# ApaG and a nanobody: replacements at the interface, one mutant at a time

The target is the Co2+/Mg2+ efflux protein ApaG from unclassified Roseateles.

Target: MANPQLKCSVLVQVLPEHTDAQQGVHAFSYQITIENIGDITAQVIGRHWHITDAQGTEQTVDGLALVGHQPLLAPGEKFQYSSWAQIATPQGSMHGRLLCVTEAAEVFYTEVPEFMLADSGALH

Starting nanobody, numbered sequentially: QVQLVESGGGLVQAGDSLRLSCAASGRTVSAFNIGWFRQALGKEREFVAVISGSGDLTYYTDSVKGRFTISRDNAKNTVYLQMNSLKPEDTAVYYCARLGLNFTAENLRASSVDYWGQGTQVTVSS

Structure prediction before any mutation:
């Protein structure tokens, strides 16, 4: 029996040259790495991101493709992309899910657990 | 308060180039992310390109990648959109825009905008 499973990992970096705390501008890059750790080929069709600042103001990203790509990942293959976000507070969070389909046409979701948009040095 | 004034639009033939300029003013203009949106007749305003305040980060809608380049000169408080290999489907009113505080580059829409310029018409004939 096929076992579809994708793993998402996230690297977040504060963008200090794009941050101006007096103006409420806090910018972060995020790099998403998606790896097929299952035993069946799967394609990422779309994604949903939920971004929240510390005041509870939220944004969503919902749609097909990952920045114009719908990667088809054989077992062990990876796809990586980067983007950036700006929030009104020095810290925030992001979570979401990926809409996926196997080569056997079975639809499944891959959850992306909540991760922080924060300067790691500032969390102390 | 921010004011955005576009220039450089016009009528050109397919394959031609144009450069749009957006002169921005305000007390902290260099901290602002500036984008270009466009609105073709009968359609909603759509995202074209964005550049961060420092100029280091850019993002483009898929239909213009490789043809359009956004840039800025912060000493002049001006953002440029260089449009090469223009197509009739690029015909639209182009708006310079200041983005609000909360956004992600993956989903830039008209609701992400704090201030709009008046727009400049670009018409590409076949």
């Amino acid at each position: 029996m096929a076992n579809p499973q994708l793993k998402c990992s996230v690297l977040v970096q504060v963008l200090p040259e794009h941050t101006d705390a007096q103006q409420g501008v806090h910018a972060f890059s995020y790099q998403i790495t998606i790896e097929n750790i299952g035993d069946i080929t799967a394609q990422v069709i779309g994604r949903h991101w939920h971004i929240t600042d510390a005041q509870g103001t939220e944004q969503t990203v919902d749609g097909l493709a990952l920045v114009g790509h719908q990667p088809l990942l054989a077992p062990g293959e990876k796809f990586q992309y980067s983007s950036w976000a700006q929030i009104a507070t020095p810290q925030g969070s992001m979570h979401g899910r990926l809409l996926c389909v196997t080569e056997a046409a079975e639809v499944f979701y891959t959850e992306v657990p909540e991760f922080m948009l924060a300067d790691s040095g500032a969390l102390h | 308060q921010v004011q955005l004034v576009e220039s450089g639009g016009g009528l050109v033939q397919a394959g031609d180039s144009l450069r749009l300029s957006c002169a921005a003013s305000g007390r902290t203009v260099s901290a602002f992310n500036i984008g270009w949106f466009r609105q073709a007749l009968g359609k909603e305003r759509e995202f074209v390109a964005v550049i961060s305040g420092s100029g280091d980060l850019t993002y483009y809608t898929d239909s213009v990648k490789g043809r359009f380049t956004i840039s800025r000169d912060n000493a002049k408080n001006t953002v440029y959109l260089q449009m090469n290999s223009l197509k009739p489907e690029d015909t639209a009113v182009y708006y310079c825009a200041r983005l609000g505080l909360n956004f992600t580059a993956e989903n830039l829409r008209a609701s992400s905008v704090d201030y709009w310029g008046q727009g400049t018409q670009v018409t590409v004939s076949s």

Every structure and every effect on binding described here is a computed prediction; nothing has been measured.

## S54D, T104D, N107T

The first mutant alters the starting nanobody at three places. In CDR2, S54 hydrogen-bonds to the target's H18. In CDR3, T104 hydrogen-bonds to Y30 and to the backbone of W84 while packing against I51, V61 and A85, and N107 packs on V61. With all three replaced, the mutant strongly underperforms in silico, and the starting nanobody remains the best design so far. The model offers no reliable pose, so the new contacts can't be read. One plausible cost is D104's negative charge, placed among nonpolar target side chains.

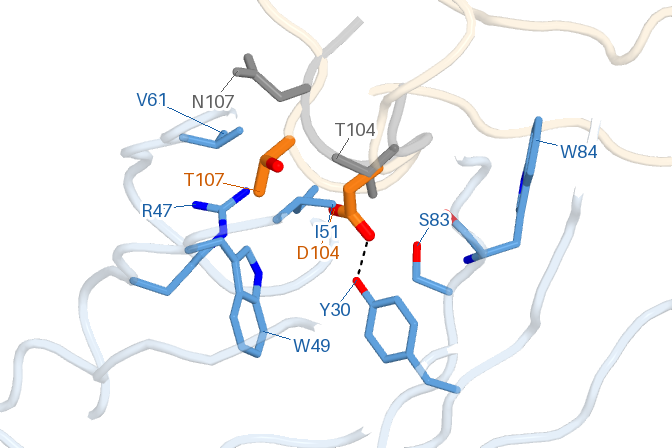
Close-up of T104D and N107T, with the old side chains in gray, the new ones in orange and target residues including Y30, R47, V61 and W84 in blue. Throughout, dashed lines are the polar contacts of just the one model drawn; the text counts only contacts that most of the models share.

## T104D alone

This mutant carries only the CDR3 replacement T104D. The threonine's surroundings are as before: hydrogen bonds to Y30 and the W84 backbone, and packing on I51, V61 and A85. Predicted affinity is lower, so T104 stays. Again there is no trustworthy pose, but with a single replacement the drop belongs to D104. A charged side chain probably pays more than a neutral one to sit in such a nonpolar pocket.

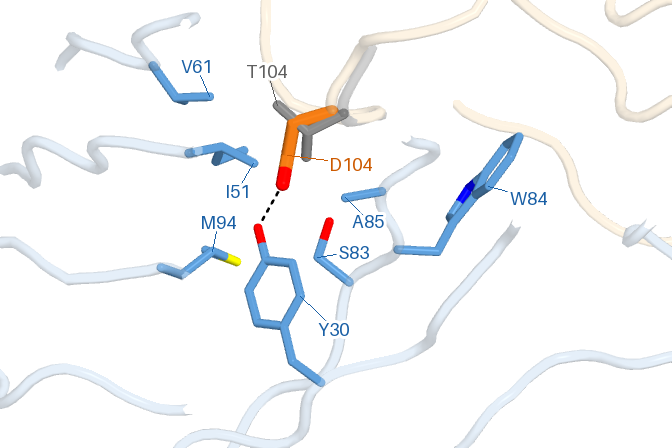
Close-up of T104D with target residues Y30, I51, V61, W84, A85 and M94.

## A31S, L101P, N107G

A31 in CDR1 makes only slight contact with the target's D20 and V25. In CDR3, L101 packs on A88 and its backbone hydrogen-bonds to Q86, while N107 packs on V61. The triple mutant outperforms the starting nanobody by a wide margin in silico and becomes the best design so far.

P101 keeps the backbone bond to Q86 but not the A88 packing, S31 has no steady partner, and G107 only grazes V61. D56 gains a hydrogen bond to H18, whereas T104 loses its bonds to Y30 and the W84 backbone. On balance the contacts thin out, so they don't explain the gain, and no single replacement can claim it.

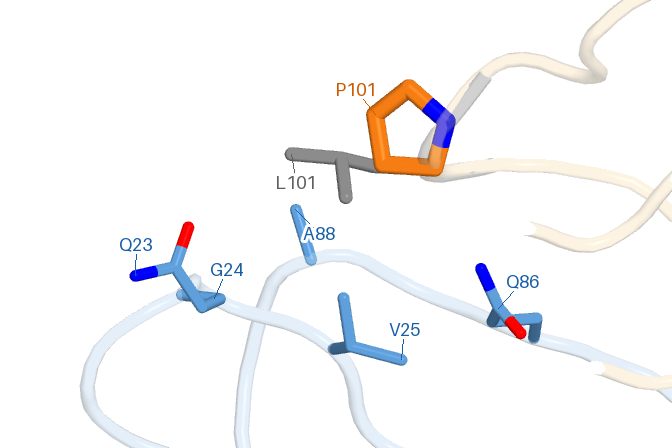
Close-up of L101P with target residues Q23, G24, V25, Q86 and A88.

## S52L, D56N, G107L

Two of these positions are in CDR2: S52, which lightly touches the target's H18 and W84, and D56, which hydrogen-bonds to H18. The third, G107 in CDR3, just reaches V61. Predicted affinity is much lower, and none of the three is carried forward.

L52 now packs on W84 and L107 on V61, but N56 loses the bond to H18, as does the unchanged S54. Perhaps the added greasy contact doesn't repay the lost polar ones, though the three effects can't be separated.

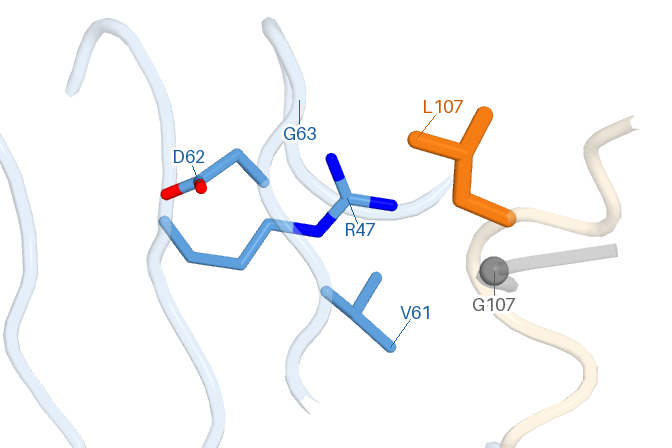
Close-up of G107L with target residues R47, V61, D62 and G63.

## L57N, R109E

L57 in CDR2 packs on the target's H18 and W84. R109, late in CDR3, makes only slight contact with T60. The double mutant underperforms the best design so far in silico, so both original residues stay.

E109 gains a salt bridge to R47, a residue that the binder's E106 already engages. N57 still packs on W84 but no longer on H18, and D56 loses its hydrogen bond to H18. A polar asparagine is likely a poorer packing partner than leucine here, although the pair leaves the blame shared.

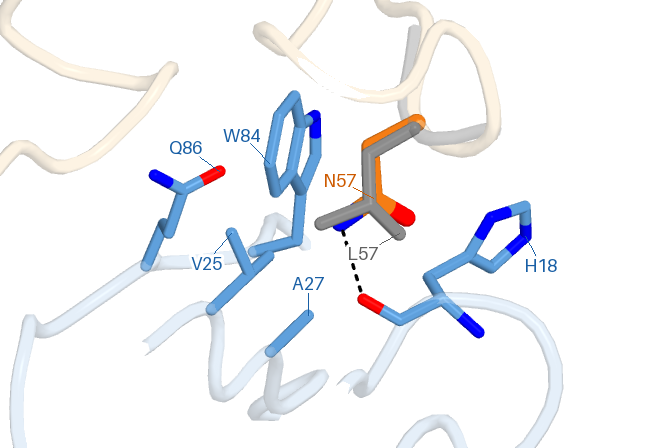
Close-up of L57N with target residues H18, V25, A27, W84 and Q86.

## T58N, P101N, G107F

T58 in CDR2 brushes the target's W84, P101 in CDR3 offers its backbone to Q86, and G107 has its faint contact with V61. Once all three are replaced, predicted affinity is lower, and the best design so far is unchanged.

N58 behaves much like T58. N101 keeps the Q86 bond and adds packing on A88, while F107 spreads over R47, V61, D62 and G63. Elsewhere, T104 loses its backbone bond to Q59. The bulky, nonpolar F107 may suit this partly charged patch badly, but the mutant doesn't isolate it.

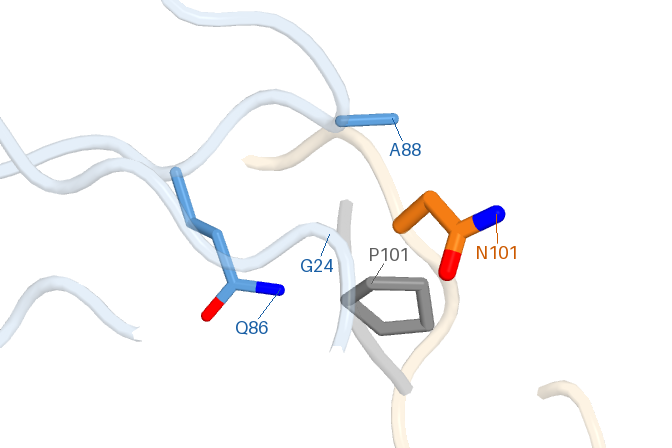
Close-up of P101N with target residues G24, Q86 and A88.

## S54F, P101W, E106Q

S54 hydrogen-bonds to the target's H18, and P101's backbone bonds to Q86. E106 in CDR3 is far busier: it forms a salt bridge with R47, hydrogen-bonds to Y30 and Y81, and packs on S83. This mutant falls far behind in silico and is dropped.

No dependable pose comes out of the model. Glutamine is close to glutamate in size but has no charge, so losing the salt bridge to R47 is a likely contributor, alongside two bulky aromatic replacements whose share is unknown.

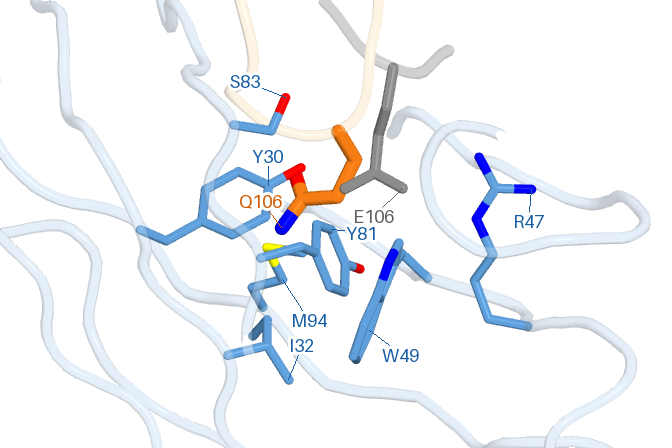
Close-up of E106Q with target residues Y30, R47, W49, Y81 and S83.

## T104D once more

The same replacement is now made with S31, P101 and G107 in place. In this background T104 packs on the target's I51 and A85, and its backbone hydrogen-bonds to Q59. Predicted affinity is lower here too, and T104 is retained.

This time the pose is readable. D104 hydrogen-bonds to Y30 and packs on Y30, I51, V61 and A85, but the Q59 bond disappears and E106 lets go of Y81. More local contact doesn't rescue the mutant, which fits the idea that the charge itself is the burden.

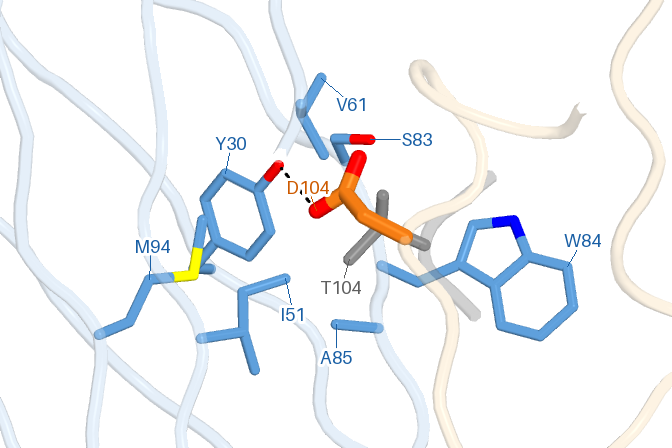
Close-up of T104D with target residues Y30, I51, V61, W84, A85 and M94.

## D56W, F103L

D56 hydrogen-bonds to the target's H18. F103 in CDR3 packs on W84 and Q86, and its backbone bonds to both Q59 and Q86. With both replaced, the mutant is predicted to bind much more weakly, so D56 and F103 remain.

There is no credible pose to compare. Leucine is greasy but not aromatic, so F103L may give up a favorable ring contact with W84; how much D56W adds to the loss can't be told.

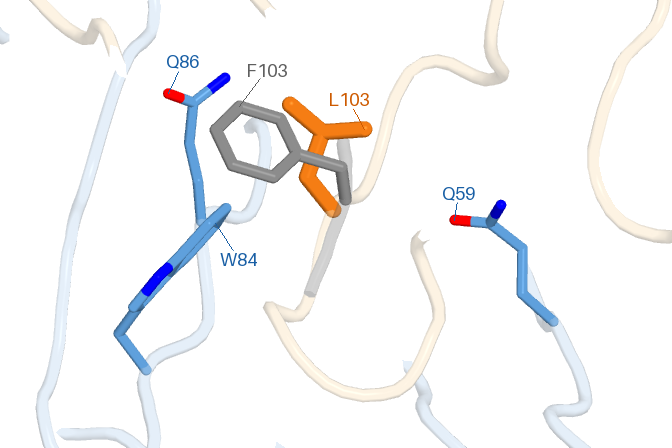
Close-up of F103L with target residues Q59, W84 and Q86.

## N33A

N33 in CDR1 hydrogen-bonds to the target's Q86, and this mutant trims it to alanine. It outperforms its parent in silico, and A33 joins the best design so far.

A33 scarcely meets Q86. Meanwhile S31 gains a hydrogen bond to D20 and packs on D20 and Q23, though D56 loses its bond to H18 and T104 its backbone bond to Q59. As the only replacement, N33A owns the gain. The likely reason is that S31's new contacts are worth more than the bonds given up.

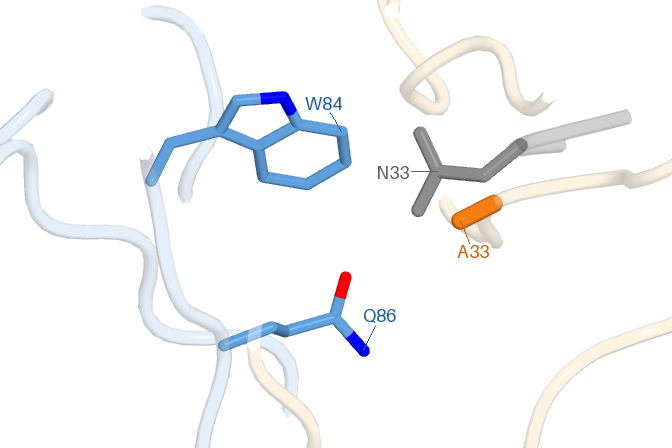
Close-up of N33A with target residues W84 and Q86.

## T58V, Y59W, F103H

In CDR2, T58 touches the target's W84 lightly and Y59 packs on V67. F103 packs on W84 and Q86, with a backbone pairing to Q86. The triple mutant and its parent are predicted to bind about equally well, so the parent is kept.

W59 reaches S82 and S83 as well as V67. H103 retains Q86 and gains a backbone bond to Q59, but no longer packs on W84. S31 also loses its packing on Q23. Gains and losses seem to offset each other.

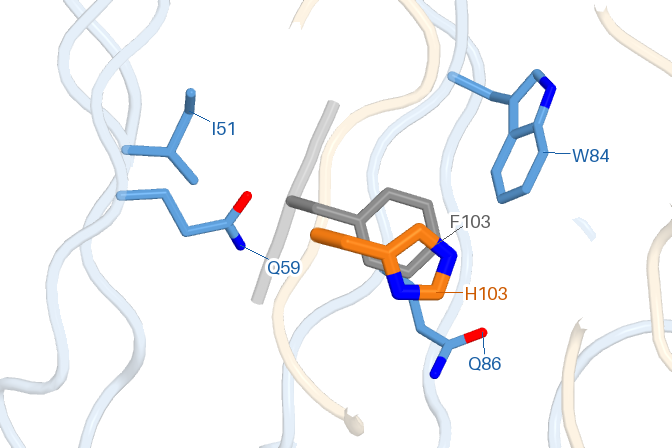
Close-up of F103H with target residues I51, Q59, W84 and Q86.

## S31M, F103T, G107F

S31 now hydrogen-bonds to the target's D20 and packs on D20 and Q23. F103 still packs on W84 and Q86, and G107 lightly touches R47 and V61. Predicted affinity drops steeply when all three change, and the best design so far stands.

The model settles on no reliable pose. Methionine can't replace serine's hydrogen bond to D20, which is one probable loss among three that can't be pulled apart.

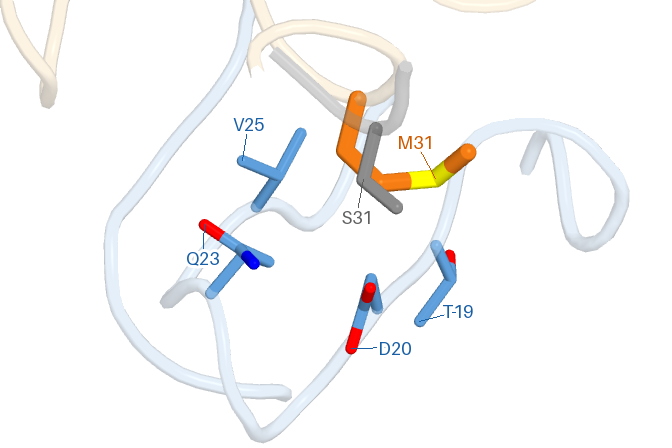
Close-up of S31M with target residues T19, D20, Q23 and V25.

## P101E, A105K

P101 packs on the target's A88 and makes backbone hydrogen bonds to Q86 and I87. Its CDR3 neighbor A105 packs on W84 and pairs with it backbone to backbone. The double mutant underperforms badly in silico, and neither replacement is kept.

K105 holds on to both W84 contacts. E101 still packs on A88, but the backbone bonds to Q86 and I87 are gone and its negative charge lies near D53. Repulsion between those like charges is a reasonable suspect, though A105K isn't cleared.

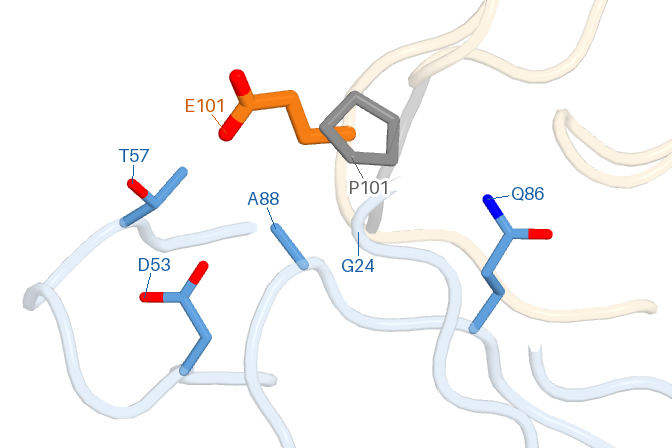
Close-up of P101E with target residues G24, D53, T57, Q86 and A88.

## N102Y, F103Y, T104N

Three consecutive CDR3 residues change. N102 hydrogen-bonds to the target's D53 and to the backbone of A88, F103 packs on W84 and Q86, and T104 packs on Y30, I51, A85 and M94. The mutant is predicted to bind far more weakly, so all three revert.

Its contacts nevertheless look rich. Y102 bonds to the backbones of I51 and T57, Y103 to W84 and Q86, and N104 to Y30. What goes missing is N102's hydrogen bond to D53, along with S31's packing on D20 and Q23. Those losses may matter, but the contacts don't fully account for so large a drop.

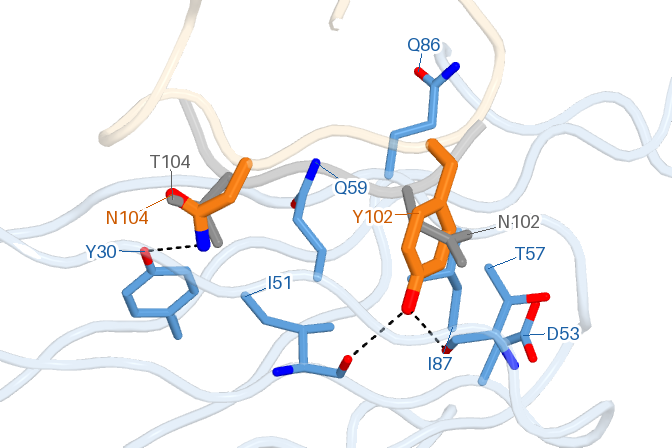
Close-up of N102Y and T104N with target residues Y30, I51, D53, T57, Q59 and I87.

## P101N, T104N

P101 has its backbone bonds to the target's Q86 and I87 and its packing on A88; T104 packs on Y30, I51, A85 and M94. Together, the two asparagines outperform their parent in silico and become part of the best design so far.

N101 keeps all of P101's contacts, and its side chain adds hydrogen bonds to the backbones of Q23 and G24. N104 bonds to Y30, packs on I51, V61 and A85, and regains the backbone bond to Q59. Asparagine probably helps by being polar without carrying a charge, but the credit is shared between the two sites.

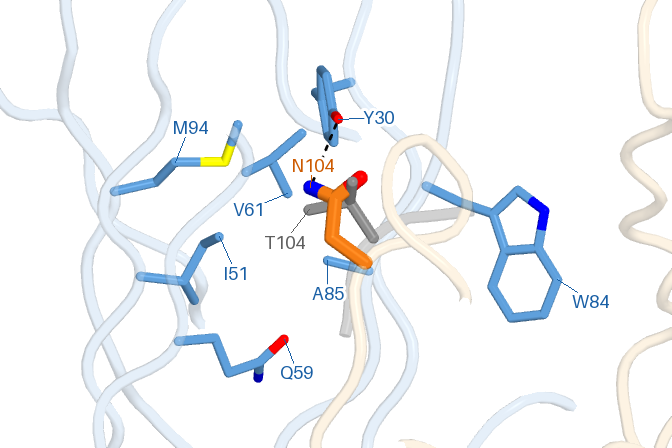
Close-up of T104N with target residues Y30, I51, Q59, V61, W84, A85 and M94.

## D56Q

D56 packs on the target's H18 but now sits close to E17, another negative charge. Glutamine removes that clash on paper. In silico, the mutant performs about the same as its parent, and D56 stays.

Q56 packs on both E17 and H18. The charge at this position apparently carries little weight either way.

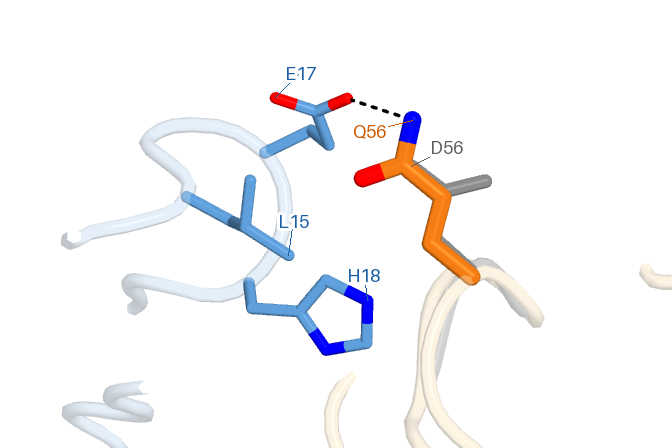
Close-up of D56Q with target residues L15, E17 and H18.

## N102D

N102 hydrogen-bonds to the target's D53 and packs on T57, Q59 and I87. Aspartate is nearly the same size but negatively charged. Predicted affinity is much lower, and N102 is retained.

No solid pose emerges, yet this single replacement pins the loss on position 102. A second negative charge facing D53 would be expected to repel it.

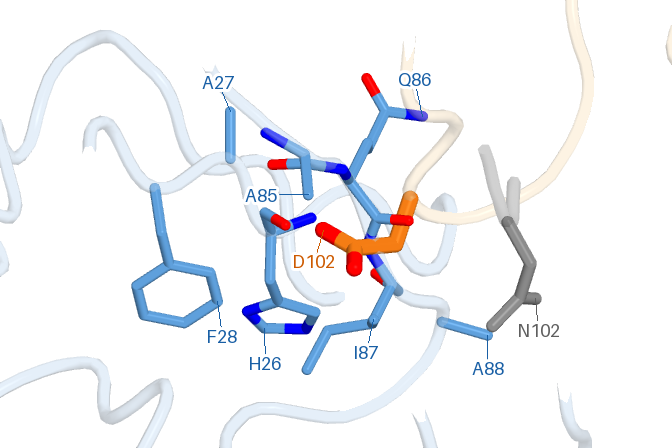
Close-up of N102D with target residues A27, A85, Q86, I87 and A88.

## L57P

L57 packs on the target's H18 and W84, and here proline takes its place. The mutant underperforms in silico, so L57 remains.

P57 still packs on H18 and W84 and even adds L15, while D56 gains a backbone hydrogen bond to H18. The contacts don't explain the lower ranking.

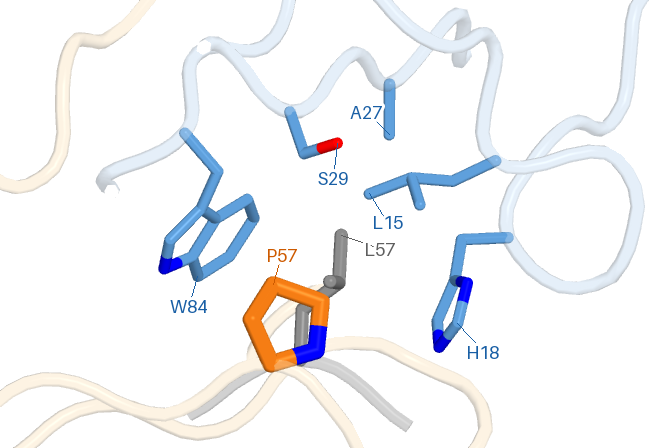
Close-up of L57P with target residues L15, H18, A27, S29 and W84.

## The best design overall

The mutant that brought in P101N and T104N is the overall best. Relative to the starting nanobody it carries A31S, N33A, L101N, T104N and N107G, and its predicted affinity is far higher.

Final nanobody: QVQLVESGGGLVQAGDSLRLSCAASGRTVSSFAIGWFRQALGKEREFVAVISGSGDLTYYTDSVKGRFTISRDNAKNTVYLQMNSLKPEDTAVYYCARLGNNFNAEGLRASSVDYWGQGTQVTVSS

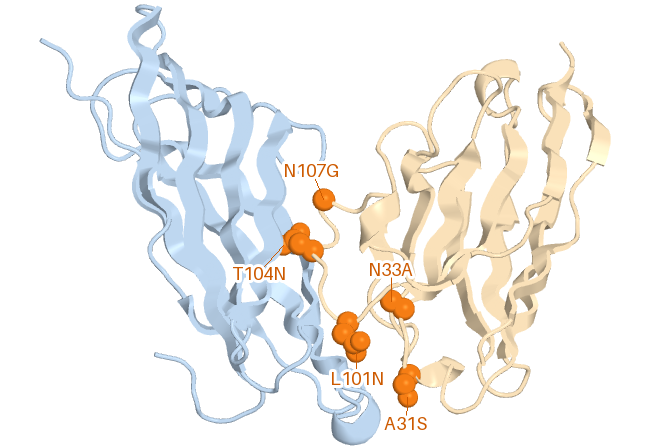
The whole final complex, with the target in pale blue, the binder in pale orange and the side chains that differ from the start as orange spheres.

## What this target wants from a binder

The predictions favor a CDR3 that does most of the work, with CDR1 and CDR2 supporting it. Position 102 wants a neutral asparagine facing the target's D53; aspartate alone is costly there. Position 104 should be polar but uncharged: aspartate lowers predicted affinity by itself in two backgrounds, while asparagine appears in one winning pair and one losing triple. At 101, asparagine can reach the backbones of Q23 and G24, and glutamate near D53 looks unwise.

E106 is best left as glutamate to meet R47, although its only replacement was tested in company. F103 looks worth keeping for W84 and Q86: histidine was tolerated within a triple, whereas leucine, threonine and tyrosine all appeared in poor combinations. Bulk at 107 never came with a gain, and glycine arrived with one.

In CDR1, alanine at 33 is a clear predicted improvement, and serine at 31 can bond to D20. In CDR2, leucine at 57 suits H18 and W84 better than proline does, and probably better than asparagine, while 56 accepts either aspartate or glutamine. Above all, avoid adding negative charge near D53 or in the pocket around I51, V61 and A85, and don't judge a replacement by how many contacts it gains.